The target is a DUF6276 family protein from the salt-loving archaeon Halocatena marina, and the sequence used here may be one domain of it. The binder is a nanobody of 120 residues. The structures and the binding outcomes in this account all come from a structure prediction model; none has been measured. Residues are numbered sequentially along each chain as shown, so the nanobody numbers do not follow an antibody scheme.

Target sequence: MTCPDCDSPLVPFFVPTELREYAPDSQRTLAICTQCLSLHPTNQPELDAASDPAFDRISESFPTGEAAVPMALVLGLLKSLALNRSEIEHLLERVERAGADPLLVIDRVGRQGSTQPQWDAARRRHQLEQFLD

Starting nanobody: QVKLQQSGGGLVQPGGSLRLSCAASESITSFYKAGWYRQAPGNQRELVATIRLFGATTYADSVKGRFTISRDNAKNTVYLQMNNLEPGDTAVYYCNLVRRNPSITEESYWGQGTQVTVSS

Computed backbone of the complex, before any changes:
């Protein structure tokens, strides 16, 4: 499956129940574009909590385990930071709880590889730092 | 270069409370992790609590439910609230701030320590 916006490959993934309130339209399954990082609804009923999404197709150093899905959601929501601030803040805490450094991931995704996010990594990192109180 | 100034220690009776402070010379939001460690004489330094940039916390089992780590980004200060203190909490307490650049090199900064003594 390919991204409707840029024709790059999509990575489908299951959204755990506890994270759905932070996902677009509370979707059970989503797909993230490996290049522009946009999130898209997907109809893949076979996906479940045991599925292992191929997020290494976004970045070789992409977090694994419990950090993986919340980090993917953050990356897709960053295009609309002001609208998604509360969701992003909760997801960032979840990434941290799972042992990953979300600002480092944001920097690496924006600097490494072939990604072309719909947002600028340096600017979003700065904006996220300014929201911390 | 980064300076951490600790305060708030001292002598307290069992069951008492203390609040430790660690004020940084620059914005604490540039550090992905802040923590408190302690070292009693003859022991290795041990982790007490950490707080991550977006609020995730960890606690040593021995202090869970009694100690609370927090931060005030406007004051560039990290706190450790210690309640229901026990003689086993007697130690020098150190604050720690950790920063990581994109090359994965960690830079770790430590306060000079503050003595906490719990005795009847």
């Amino acid at each position: 499956m390919t991204c409707p916006d840029c024709d790059s490959p999509l990575v489908p993934f299951f959204v755990p129940t506890e994270l759905r309130e932070y996902a677009p339209d509370s979707q059970r399954t989503l797909a993230i574009c490996t290049q522009c990082l946009s999130l898209h609804p997907t109809n893949q009923p076979e996906l479940d909590a045991a599925s292992d999404p191929a997020f290494d197709r976004i970045s070789e150093s992409f977090p694994t385990g419990e950090a993986a899905v919340p980090m993917a959601l953050v990356l897709g929501l960053l295009k609309s930071l002001a609208l998604n601030r509360s969701e992003i803040e909760h997801l960032l805490e979840r990434v941290e709880r799972a042992g990953a450094d979300p600002l480092l991931v944001i920097d690496r995704v924006g600097r490494q590889g072939s990604t072309q996010p719909q947002w600028d990594a340096a600017r979003r990192r700065h904006q996220l730092e300014q929201f911390l109180d | 270069q980064v300076k951490l100034q600790q305060s708030g220690g001292g002598l307290v009776q069992p069951g008492g409370s203390l609040r430790l402070s660690c004020a940084a010379s620059e914005s604490i939001t540039s550090f992905y992790k802040a923590g408190w460690y302690r070292q009693a004489p003859g022991n290795q330094r041990e982790l007490v609590a950490t707080i991550r940039l977006f609020g995730a916390t960890t606690y040593a089992d021995s202090v869970k439910g009694r100690f609370t780590i927090s931060r005030d980004n406007a004051k560039n200060t990290v706190y450790l609230q210690m309640n229901n203190l026990e003689p086993g909490d007697t130690a020098v307490y150190y604050c720690n701030l950790v920063r990581r650049n994109p090359s994965i090199t960690e830079e770790s900064y430590w306060g000079q320590g503050t003595q906490v003594t719990v005795s009847s």

The site on the target is built mainly from helices. A greasy patch, formed by Leu92, Pro102, Leu103, Leu128 and Leu132, is bordered by charged residues: the acidic Glu93, Glu96, Glu129, Asp101 and Asp133, and the basic Arg97, Arg108 and Arg111. In the starting model, the second binding loop (CDR2) of the nanobody lies over the greasy patch and Glu96. The first loop (CDR1) reaches target Leu132 and Asp101, and the third (CDR3) lies near target Arg108 and Arg111. Each round below is compared with the template, the best design so far, which at the outset is the starting nanobody.

The first round makes the replacement Arg100Leu in CDR3. In the template, the arginine makes only slight contact with target Asp101 and Leu104. The change brings a large predicted loss, and the template stays as it is. With Leu100 in place, the model no longer settles on a trustworthy placement of the nanobody. Leucine cannot offer a positive charge to the acidic Asp101, which may be part of the reason, although so slight a contact does not fully account for so large a fall.

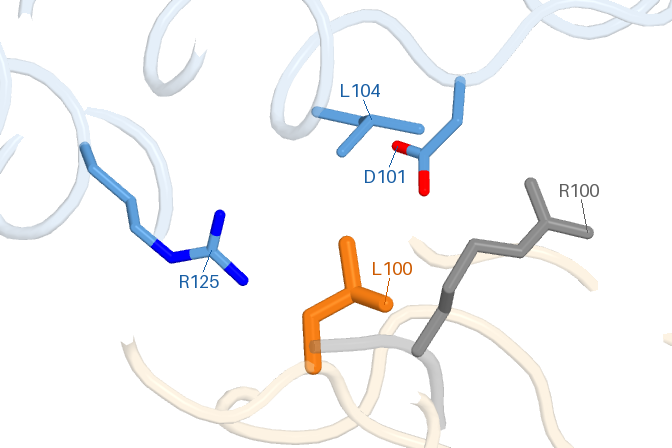
Close-up of Arg100Leu, with the old side chain gray, the new one orange, and the target's Asp101, Leu104 and Arg125 blue. In every panel, a dashed line is a polar contact in that particular model; the text follows the consensus of the predictions, so the two can differ.

Tyr32Arg alters CDR1, where the tyrosine of the template rests against target Asp101. The variant is expected to be a much weaker binder and is not carried forward. No reliable pose is predicted for it, so there are no new contacts to read. A positive charge facing an aspartate might have seemed suitable, and the contacts do not explain why it fails here.

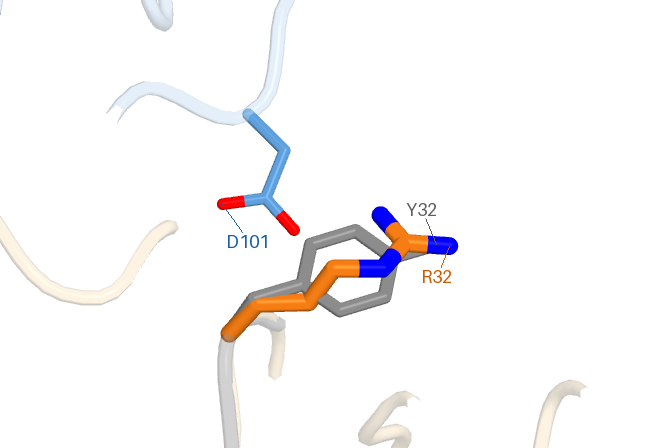
Close-up of Tyr32Arg, the variant laid onto the earlier design's pose, with the target's Asp101.

Another CDR1 position is changed by Thr29Val. Thr29 sits against target Leu132 in the template. In silico, the two designs are level, and the template is kept. Val29 rests on the same leucine, while Ala56 of the nanobody gains a contact with target Glu93. Valine and threonine are close in size, which probably explains why the exchange matters so little.

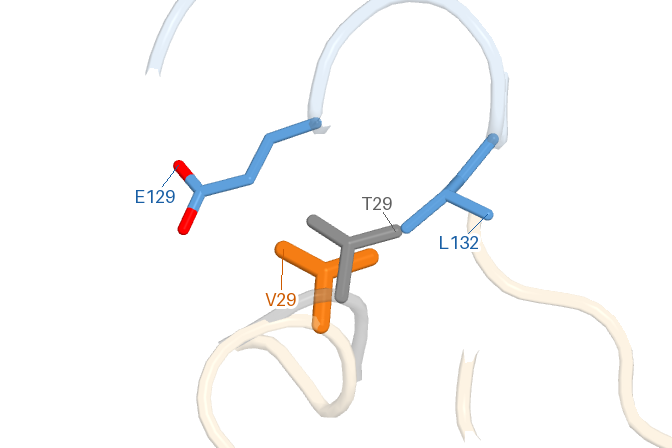
Close-up of Thr29Val, with the target's Glu129 and Leu132.

The same threonine, with the same contact to target Leu132, is the subject of Thr29Met. This replacement underperforms the template in silico, by a plain margin, and is dropped. The model gives no dependable position for the variant. Methionine is greasy and might be expected to suit a leucine, so the contacts leave this result unexplained.

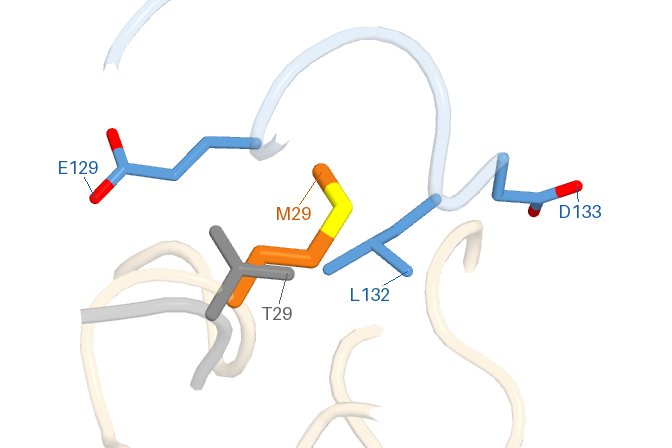
Close-up of Thr29Met, with the target's Glu129, Leu132 and Asp133.

Leu53Tyr moves to CDR2. The backbone of Leu53 hydrogen-bonds to target Glu96, and its side chain packs against target Leu103 and Leu132. The round ends in a large predicted loss, so the template is unchanged. Confidence in the pose disappears with Tyr53. The likely reason is size: a bulky ring has to fit where a more compact side chain lay between two leucines.

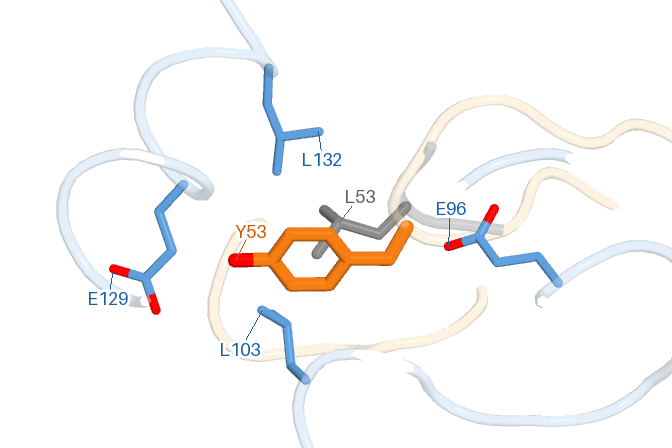
Close-up of Leu53Tyr, with the target's Glu96, Leu103, Glu129 and Leu132.

Two positions along the same loop, Gly55Asn gives a side chain to a residue that had none. In the template, the backbone of Gly55 hydrogen-bonds to target Glu96. The variant outperforms the template in silico, by a plain margin, and becomes the new template. The backbone of Asn55 keeps the hydrogen bond to Glu96, and no new contact is seen for its side chain. The gain therefore has no visible source in the contacts, though a small polar group is at least compatible with the charged surroundings.

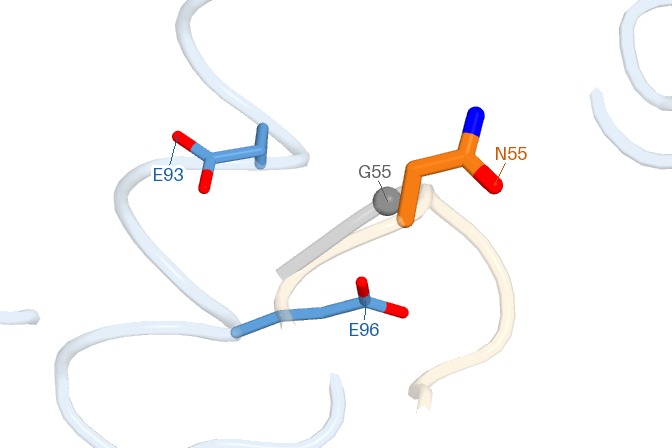
Close-up of Gly55Asn, with the target's Glu93 and Glu96.

With Asn55 now in the template, Leu53Met returns to the residue that packs on target Leu103 and Leu132 and holds Glu96 through its backbone. The result is a predicted loss, plain but not extreme, and leucine is retained. Met53 keeps all of those contacts; what goes missing is a contact between the neighboring Phe54 and target Leu128. Methionine is longer and more flexible than leucine, and may fill the space less neatly.

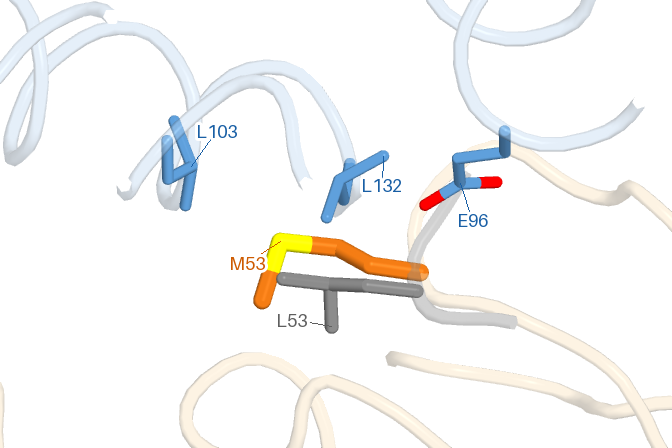
Close-up of Leu53Met, with the target's Glu96, Leu103 and Leu132.

Ala56Phe enlarges the residue at the far end of this CDR2 stretch. Ala56 hydrogen-bonds to target Glu96 through its backbone and lies against target Glu96 and Arg97. The variant is expected to be a far weaker binder, and the template stands. No convincing pose comes back for it. The phenylalanine ring is probably too large for a place where alanine already touches the target.

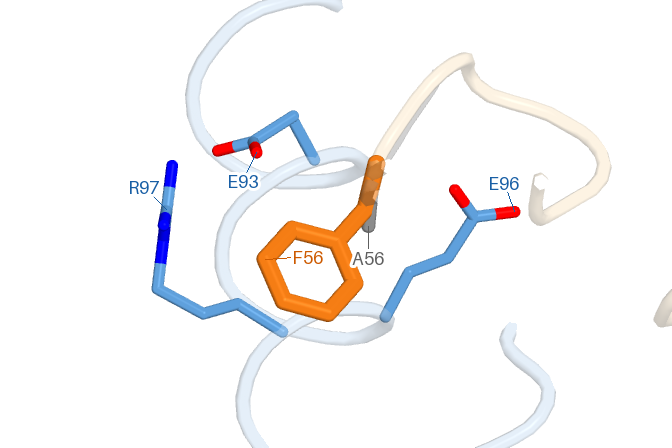
Close-up of Ala56Phe, with the target's Glu93, Glu96 and Arg97.

At the other end of the stretch, Arg52Asn exchanges a long basic side chain for a short neutral one. Arg52 packs against target Glu96 in the template. The replacement badly underperforms in silico and is not adopted. The predicted placement of the nanobody becomes unreliable. Asparagine is shorter and carries no charge to complement the acidic Glu96, which is a reasonable explanation for the loss.

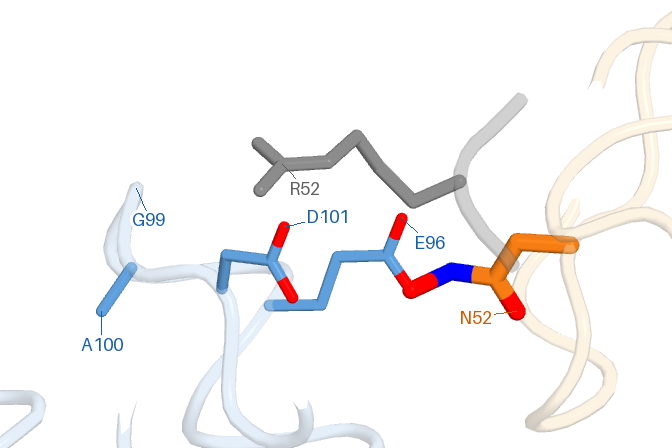
Close-up of Arg52Asn, with the target's Glu96, Gly99, Ala100 and Asp101.

Phe54Tyr adds a single hydroxyl group to the CDR2 residue with the most contacts. In the template, Phe54 packs on target Leu92, Glu96, Pro102, Leu103, Leu128 and Leu132, and its backbone hydrogen-bonds to Glu96. A large predicted loss follows, and phenylalanine remains. The model cannot place the variant with confidence. The added polar group is probably unwelcome among so many greasy neighbors.

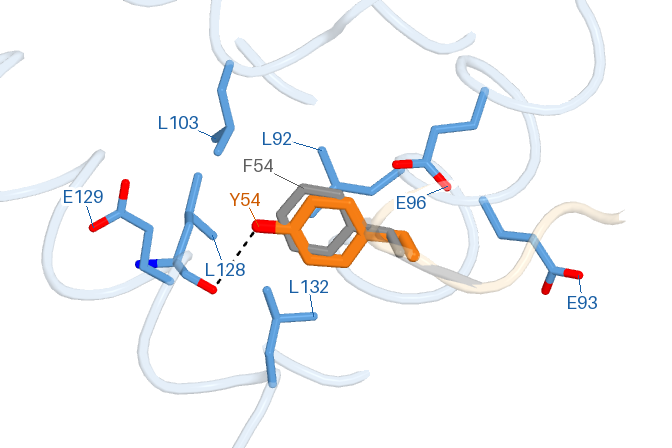
Close-up of Phe54Tyr, with the target's Leu92, Glu93, Glu96, Leu103, Leu128, Glu129 and Leu132.

Arg100Phe goes back to CDR3. In the current template, Arg100 forms a salt bridge with target Asp101 and packs on target Leu104. The variant is predicted to bind much more weakly, and the arginine stays. Phe100 still packs on Leu104, but the salt bridge is gone. Since greasy contact alone does not preserve the prediction, the missing positive charge is the likely cause, in line with the earlier leucine variant.

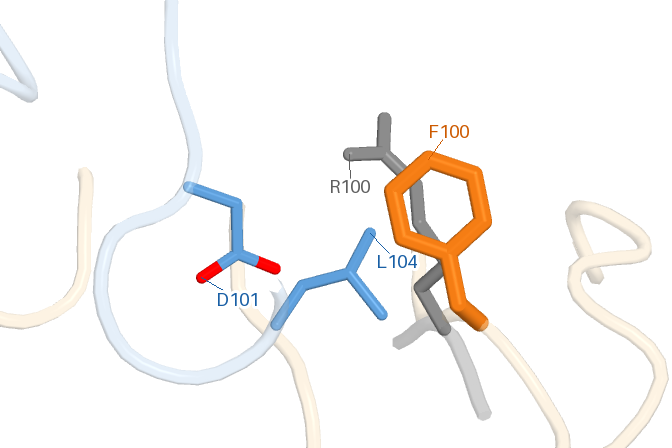
Close-up of Arg100Phe, with the target's Asp101 and Leu104.

Thr29Lys places a long basic side chain in CDR1, where the threonine packs on target Leu132. The round gives a plain predicted gain, and Lys29 joins Asn55 in the template. The lysine still packs on Leu132, and no salt bridge appears at this stage. Its positive charge may nevertheless suit the acidic residues nearby, Glu129 and Asp133. Methionine, similarly long but uncharged, fared worse in the earlier template, so length alone is unlikely to be what helps.

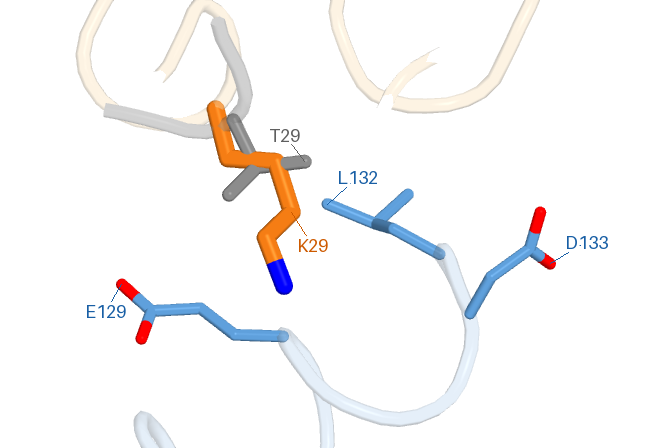
Close-up of Thr29Lys, with the target's Glu129, Leu132 and Asp133.

Ile104Glu exchanges a greasy CDR3 side chain for an acidic one. In the template, the nanobody's Ile104 packs on the target's Leu104. The variant is expected to be a stronger binder, again by a plain margin, and it becomes the template, now with Lys29, Asn55 and Glu104. The new glutamate keeps the contact with target Leu104 and adds salt bridges to target Arg108 and Arg111. Opposite charges meeting at this basic edge are the probable source of the gain.

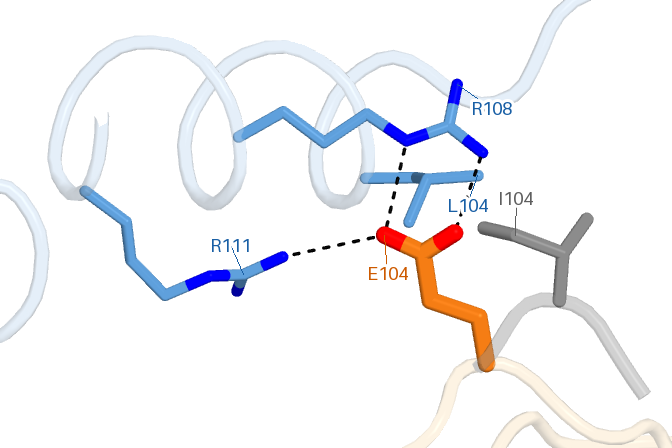
Close-up of Ile104Glu, with the target's Leu104, Arg108 and Arg111.

Phe54Ile tests the center of CDR2 with a smaller side chain that has no ring. Phe54 packs on target Leu92, Glu96, Pro102, Leu103 and Leu132, with its backbone hydrogen bond to Glu96 in place. The outcome is a large predicted loss, and the template is unchanged. Again, no pose can be trusted. Isoleucine is greasy but smaller and not aromatic, so it probably fills the patch less completely.

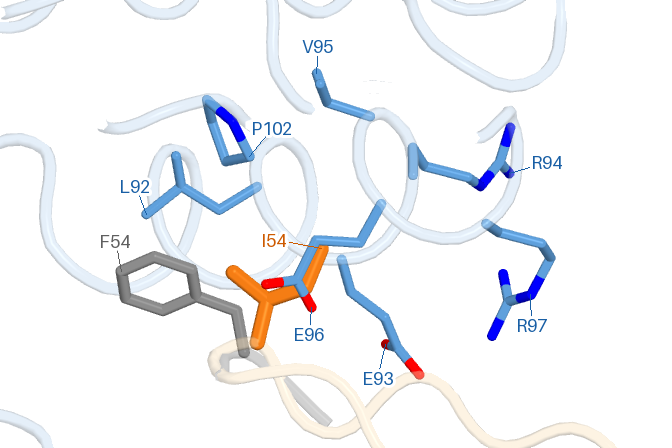
Close-up of Phe54Ile, the variant laid onto the earlier design's pose, with the target's Leu92, Glu93, Arg94, Val95, Glu96, Arg97 and Pro102.

Tyr32Leu revisits the CDR1 tyrosine that packs on target Asp101. In silico, there is essentially no difference, and tyrosine is kept. Leu32 makes only marginal contact with Asp101. Phe54 gains a contact with target Phe131, while Arg100 loses its packing on Asp101 and comes close to the like-charged Arg125 of the target. These shifts may offset one another. The ring of Tyr32 does not seem essential, so its absence alone is unlikely to explain the poor result with arginine.

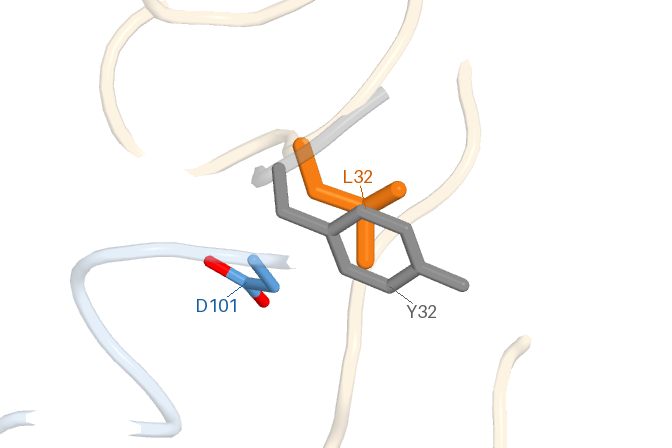
Close-up of Tyr32Leu, with the target's Asp101.

The best design is therefore the starting nanobody with Thr29Lys + Gly55Asn + Ile104Glu, and it is predicted to be a far stronger binder than the start. Its modelled interface is confident. Lys29 now forms a salt bridge with target Asp133, and the side chain of the framework residue Asn73 hydrogen-bonds to the backbone of target Leu132.

Final nanobody: QVKLQQSGGGLVQPGGSLRLSCAASESIKSFYKAGWYRQAPGNQRELVATIRLFNATTYADSVKGRFTISRDNAKNTVYLQMNNLEPGDTAVYYCNLVRRNPSETEESYWGQGTQVTVSS

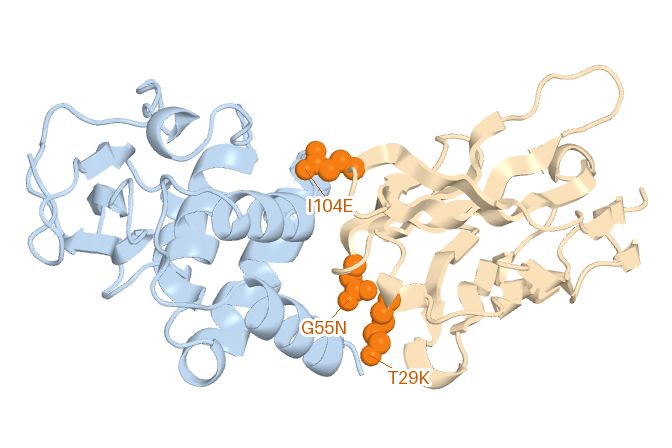
The whole final complex, with the target pale blue, the nanobody pale orange, and the side chains that differ from the start shown as orange spheres.

Taken together, the predictions favor a binder that covers the greasy patch with CDR2 and matches the charges around it. Position 54 carries the center and favors phenylalanine: both a more polar ring and a smaller greasy chain bring large predicted losses. Position 53 favors leucine over tyrosine or methionine, and position 56 favors something small, with phenylalanine the one larger residue tried. Asparagine at 55 is preferred to glycine, for reasons the contacts do not show.

Around the patch, charge appears to matter most. Arginine is favored at 100, facing target Asp101, and at 52, beside target Glu96; the neutral replacements tried at either place are best avoided. Lysine is favored at 29, near target Asp133, where valine is neutral and methionine costly. Glutamate is favored at 104, opposite target Arg108 and Arg111. Position 32 accepts tyrosine or leucine but not arginine, a reminder that placing a positive charge near an acidic residue is not always enough.